A lone phenylalanine is the only aromatic residue in a largely helical site on the target, an excisionase-family DNA binding domain-containing protein from Alphaproteobacteria.

Target sequence: MNVFHTVEQVAERLGLHPKTVLRFIREGRLRATRVGKSYRIIASDLDAFAGVDTSAAKHSVRVTSILEVGDLDLDRAQTIATFLSTAIMSTQARPNPIQLTTAFDDAARLLKVVIIGTPADTAQLLQLTQIQLENLR

The starting design is a 90-residue minibinder: DSIFYGAFIGLLYQAALTGDFESAKKMSKQMAELALRVAGEGQYIEFHKKFEKLSKKQEKKLKKIVKELRKQGKTPEEIGEVLFRWIAAQ

Modelled complex:
């Protein structure tokens, strides 16, 4: 296991330009130690920065979540529903794709969303939904 | 097969369909930061830099692309992928 990474290695791993990695270091977002004229990034700091859990999963976990989003008109509900449907379409090639069901009750002005997937997928979709909701007003 | 790729596809389709690129640029920043933080997917940071810098002329071009592809019966996913590739090439 490599204890240290160079800026170039971090950039390659995260899909960033090296200048972007250098900016994150300068801004204090990614911890790095200067050795001579180059930076060294500890592997555990990189994992923490990128939200990577290095422990192996011991259990198969599935989450069923139900969102109820109120005070929506049809157009806003359709925007959210279409966004979520598009977001999960790339997962359909997986052995266990994300399952999504949406239903809009016009009289109640209520969108119901059912998401079935892993904890990580569910968390990511919920956070994306919140970003959408914050920008609808 | 990333959730974030699909999310960007949906974002771009909606932005070009409605013409509301200002809201989309704000969401793009939030989504790119999220993708890096929770999934180590930094490529959307680099994409966002290009998206943020689109001129009004380029935004008009994207709107025309959506209109044409919708006339051809393309799906939102197909259209969004065309938009993504177009922006990434800028």

All structures and outcomes here are computed predictions, and none has been checked by experiment. Each trial makes one or two swaps in the reference, the best binder up to that point.

## Trial 1: S2I

S2I, in the binder's opening loop, is a predicted loss. Isoleucine lies against target S90, T91 and R94, but the backbone hydrogen bond from this position to S90 disappears and the binder shifts. The new packing apparently does not repay that disturbance.

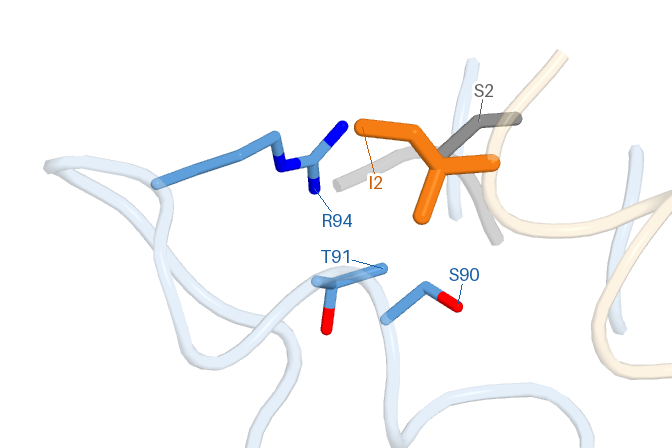
S2I beside target S90, T91 and R94, with the old side chain gray, the new one orange and target residues blue. These views use one predicted model apiece and draw its polar contacts as dashes; the discussion ignores those that don't recur across predictions.

## Trial 2: M27Y and E46Y

Together, M27Y in helix 2 and E46Y in helix 3 are predicted to destabilize the complex severely. Binder M27 reaches target I131, Q132 and N135, whereas the stiffer tyrosine keeps only N135. Binder Y46 gives up the glutamate's contacts with target L16, H17 and T20. Either swap could be responsible.

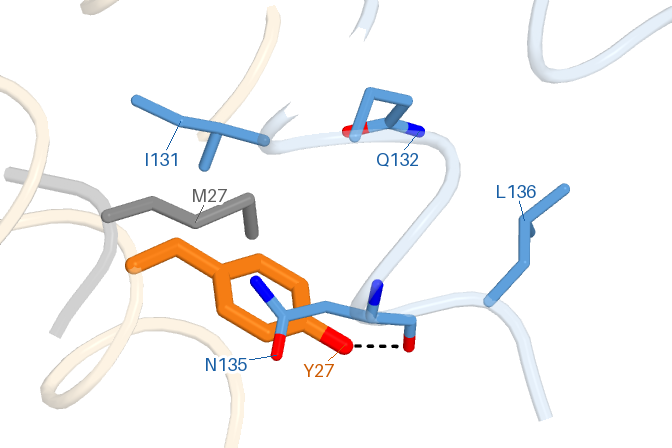
M27Y with target I131, Q132, N135 and L136.

## Trial 3: G6W and L11Y

The predicted effect of G6W with L11Y, both in helix 1, is negative. Tryptophan covers target T86, A87, M89 and S90, where glycine offers almost nothing, while tyrosine loses the leucine's faint touch on target F83. Binder D1 and S2 lose their backbone hydrogen bonds to target S90, suggesting that added bulk displaces the loop.

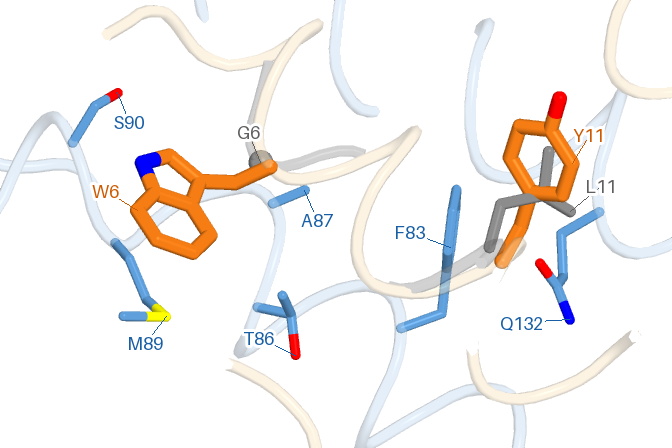
G6W and L11Y near target F83, T86, A87, M89 and S90.

## Trial 4: A7E and I9V

A large predicted loss follows A7E and I9V in helix 1. In the reference, binder A7 rests on target F83 and L128, and binder I9 on target T86. The variant cannot be placed reliably on the target. Burying a charge against hydrophobic residues is a plausible cause, though the swaps are not separated.

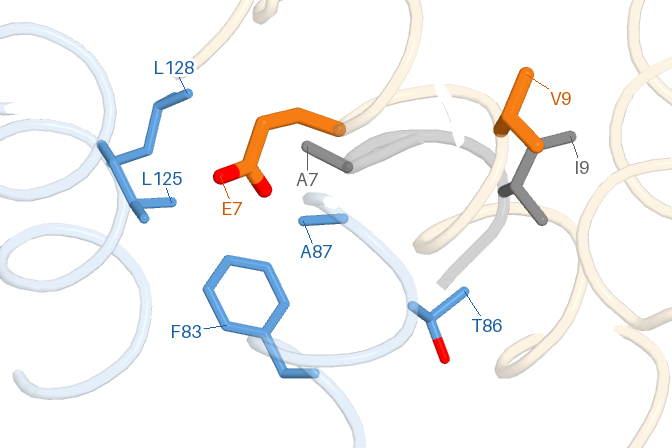
A7E and I9V with target F83, T86, A87, L125 and L128.

## Trial 5: G42P

G42P, in helix 3, is predicted to boost binding and enters the reference. The glycine's backbone hydrogen bond to target L14 goes, and proline finds no lasting partner. The binder shifts, also losing the salt bridge from its E33 to target R29. Proline restricts the backbone and may favor another placement, but the contacts do not explain the gain.

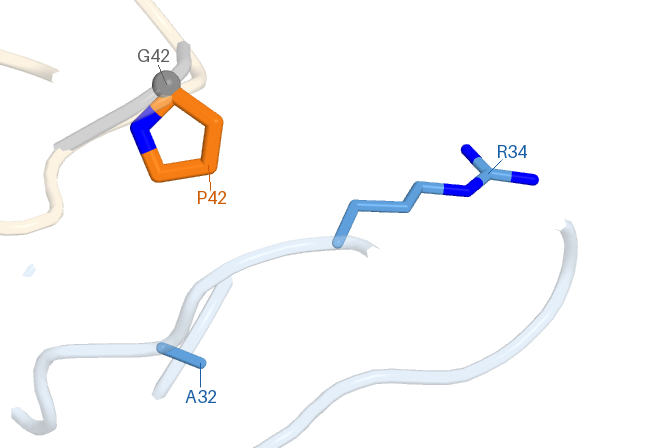
G42P near target A32 and R34, with the old binder overlaid on the new pose.

## Trial 6: S23W

S23W, in helix 2, is predicted to be harmless but no help, and is not kept. Where serine only grazes target N135, tryptophan hydrogen-bonds to its backbone and leans on target R137. Binder D20 gains a salt bridge to R137, while binder Q30 loses its hydrogen bond to target E134, so the changes may cancel.

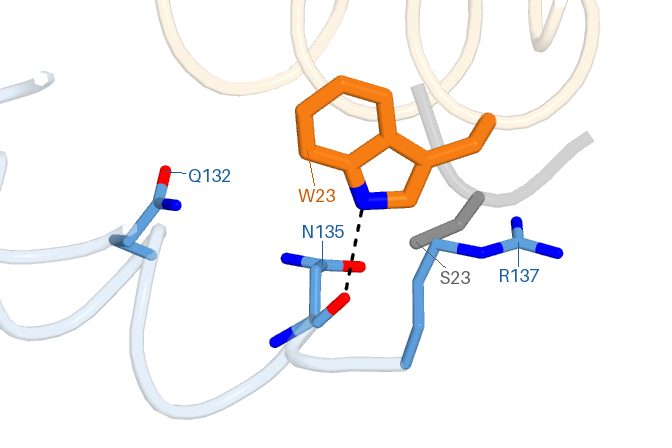
S23W beside target Q132, N135 and R137.

## Trial 7: E77Y

E77Y, in helix 5, is a predicted gain and is carried forward. Glutamate meets only target M89, while tyrosine spans both T86 and M89. An uncharged ring probably suits the threonine methyl and the methionine better than a carboxylate does. Elsewhere, binder V38 settles against target Q124.

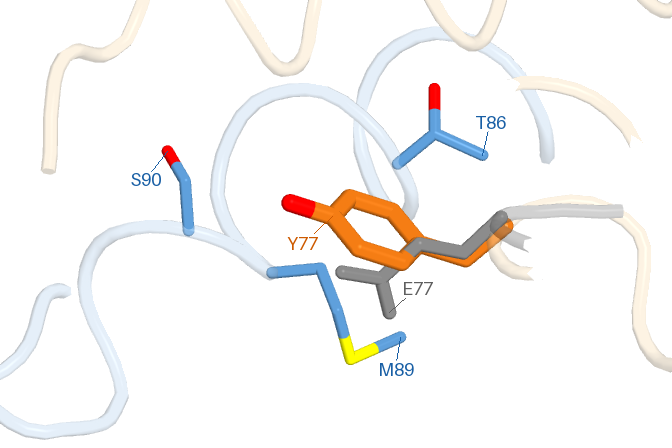
E77Y with target T86, M89 and S90.

## Trial 8: A7M

A7M is predicted to diminish binding sharply. Methionine keeps the alanine's contacts with target F83 and L128 and adds A87 and Q132. However, binder M27, M31 and V38 lose target I131, F83 and Q124, respectively. The longer side chain seems to wedge helix 2 away from the surface.

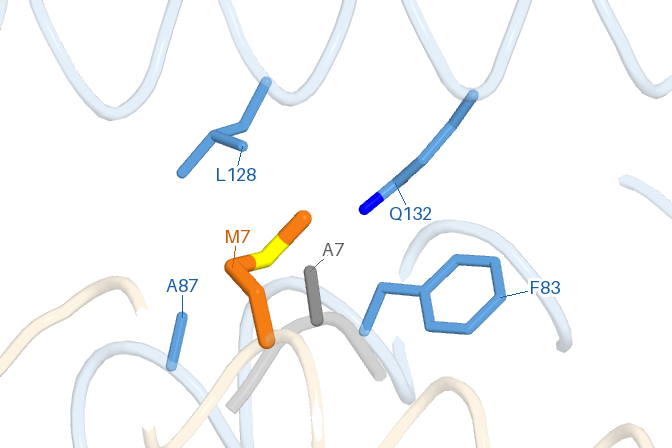
A7M among target F83, A87, L128 and Q132.

## Trial 9: I3V and F4M

Pairing I3V with F4M in helix 1 leaves predicted binding about level, and the reference stands. Valine keeps target D121 and trades I98 for L125, while methionine covers target Q124 and L128 as phenylalanine does. This end of the helix appears to accept other hydrophobic shapes.

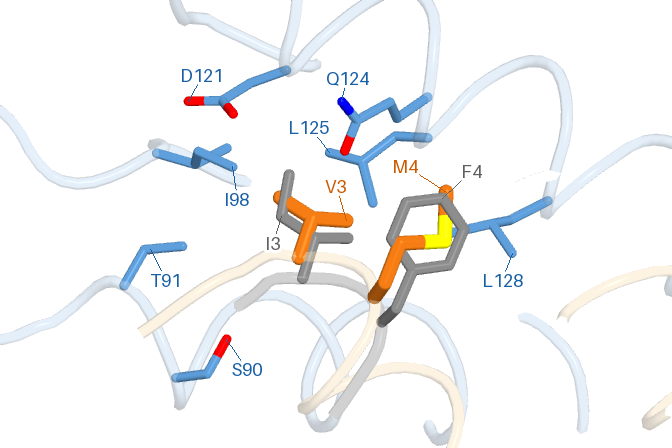
I3V and F4M near target I98, D121, Q124, L125 and L128.

## Trial 10: L34W

L34W, in helix 2, is predicted to be very harmful. Leucine sits against target Q127 and L128, but tryptophan retains only Q127, and binder M31 comes off target F83. The broad ring is probably too large to let the hydrophobic surfaces close together.

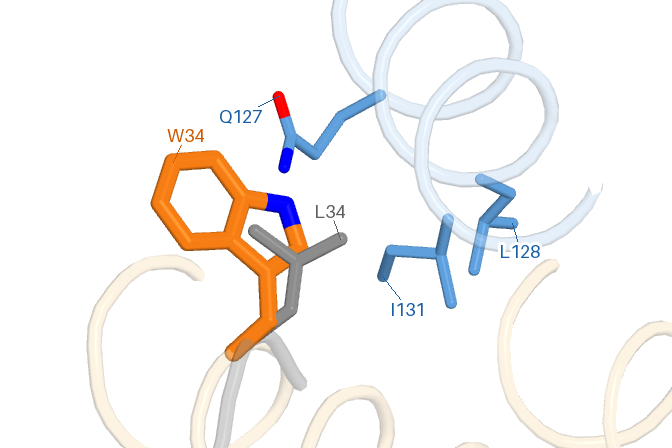
L34W with target Q127, L128 and I131.

## Trial 11: D1P

The predicted effect of D1P, at the binder's N-terminus, is neutral, so aspartate stays. A backbone hydrogen bond to target R94 gives way to proline resting on target S90, apparently an even exchange.

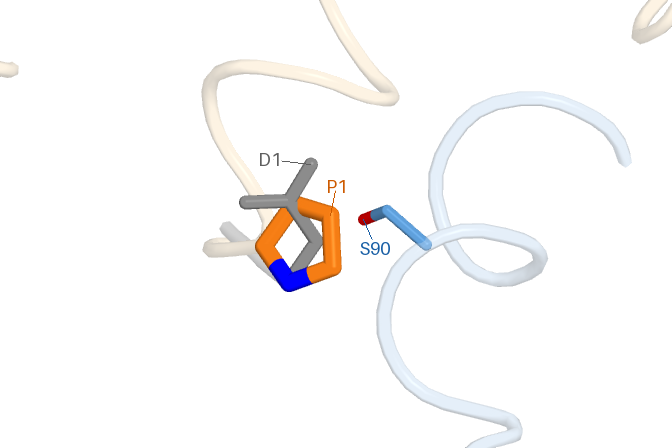
D1P beside target S90.

## Trial 12: A39E

A39E, in helix 2, brings no clear predicted change and is set aside. Alanine just brushes target Q124, and glutamate makes no persistent contact. The new charge can probably stay in water at little cost.

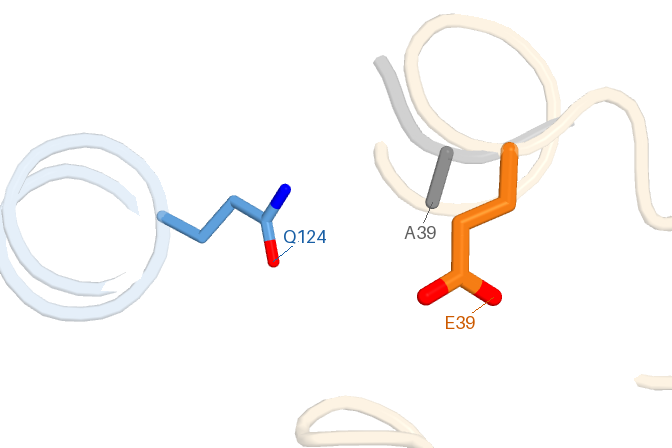
A39E near target Q124.

## Trial 13: I9A and Q14I

I9A and Q14I, both in helix 1, are predicted to stabilize the complex and join the reference. Binder position 9 only skims target T86 before and after. Binder Q14 hardly reaches target T79 and T82, whereas isoleucine fits against both and against F83. That hydrophobic cover is a likely contributor, but binder I3 also repacks, and neither swap is tried alone.

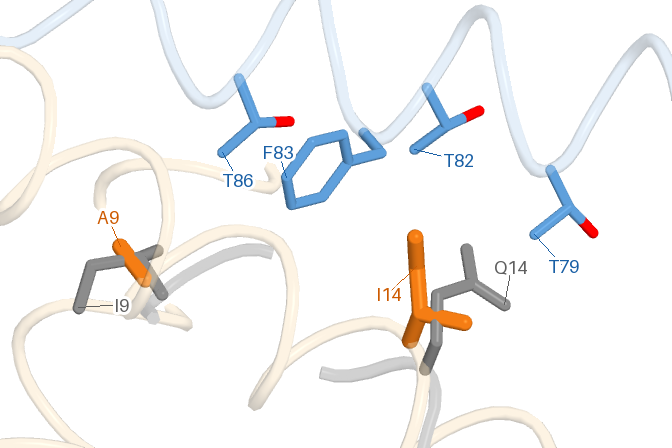
Q14I and I9A with target T79, T82, F83 and T86.

## Trial 14: F4S and A39H

F4S with A39H is predicted to be harmless, without displacing the reference. Serine replaces the ring's packing against target Q124 and L128 with a hydrogen bond to Q124, and histidine also meets Q124. Either the ring is dispensable or the new contacts make up for it.

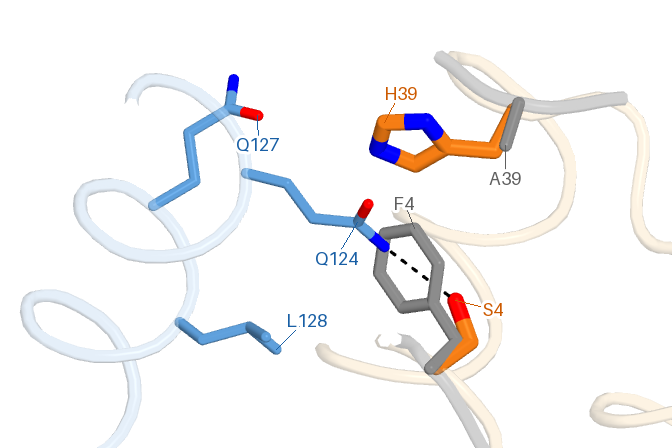
F4S and A39H near target Q124, Q127 and L128.

## Trial 15: I3Y and V38A

Combining I3Y with V38A gives a predicted loss. Tyrosine adds target I88 and a hydrogen bond to target D121, but lacks the isoleucine's contact with L128. In helix 2, alanine loses the valine's hold on target Q124, and binder L34 leaves target L128. Poorer cover of L128 may be the cost, though it cannot be assigned to one swap.

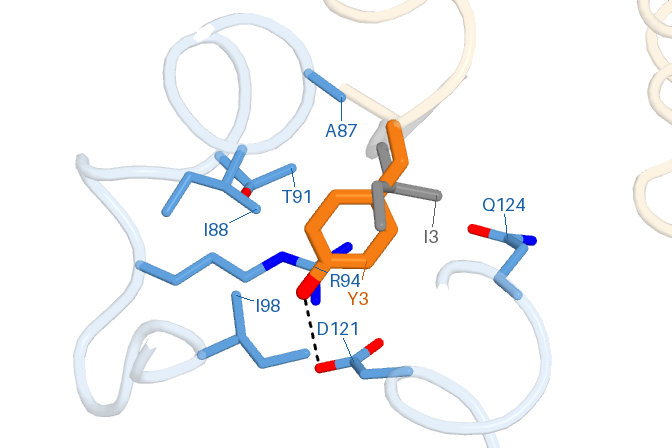
I3Y among target I88, T91, I98, D121 and Q124.

## Trial 16: S2D

Predicted binding is essentially unchanged by S2D, which is not retained. Aspartate preserves the backbone hydrogen bond to target S90 that isoleucine loses, suggesting that the loop's geometry matters more than having serine here.

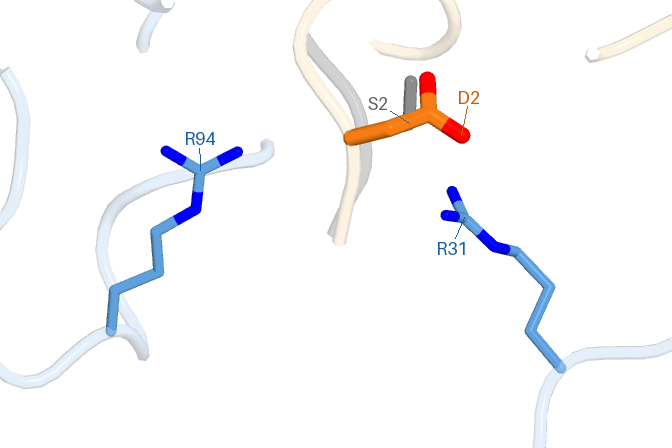
S2D with target R31 and R94, the old binder overlaid on the new pose.

## Trial 17: D1N and V82A

D1N and V82A together have a neutral predicted effect, and the reference holds. Asparagine gives up the aspartate's packing and backbone hydrogen bond with target R94, staying only loosely nearby. Binder position 82, in helix 5, has no stable target contact either way. The terminal bond thus looks optional.

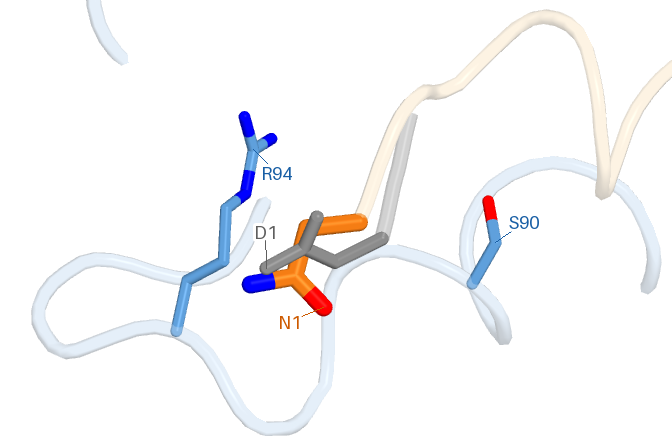
D1N beside target S90 and R94.

## Trial 18: M27Q

M27Q is predicted to be neither helpful nor harmful, so methionine remains. Glutamine still lies along target I131 and N135 and now hydrogen-bonds to Q132. A flexible chain of similar length seems sufficient on this partly polar patch.

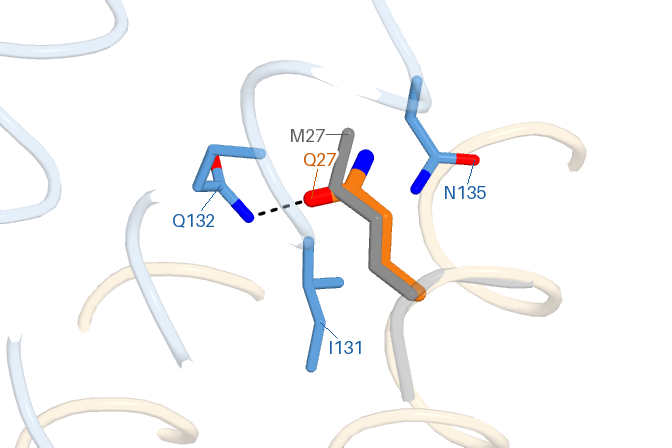
M27Q with target I131, Q132 and N135.

## The resulting design

The best design comes from trial 13 and carries I9A, Q14I, G42P and E77Y. It is a large predicted gain over the start, with a confidently modelled interface.

Final sequence: DSIFYGAFAGLLYIAALTGDFESAKKMSKQMAELALRVAGEPQYIEFHKKFEKLSKKQEKKLKKIVKELRKQGKTPYEIGEVLFRWIAAQ

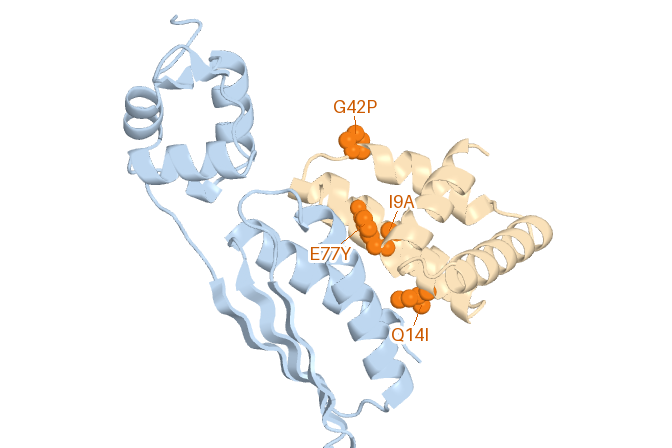
The final complex, with the target pale blue, the binder pale orange and side chains that differ from the start as orange spheres.

## What the target favors

The predictions favor close hydrophobic packing around target F83, L128 and I131, supplied by a small binder A7 and medium-sized I3, I14, M31 and L34. They also favor tyrosine at binder position 77, over target T86 and M89, and proline at binder position 42, for reasons the contacts leave open.

At the rim, the models prefer a binder residue 2 that keeps its backbone hydrogen bond to target S90, and accept methionine or glutamine at binder position 27. Binder positions 1, 4, 23 and 39 appear tolerant, although position 4 changes only in pairs.

The predictions argue most clearly against extra bulk at binder positions 7 and 34. Paired swaps also cast doubt on a charge at 7 and on large aromatics at 3, 6, 11, 27 and 46. A side chain that gains contacts of its own can still be a predicted loss when its neighbors lose their hold on target F83 or L128.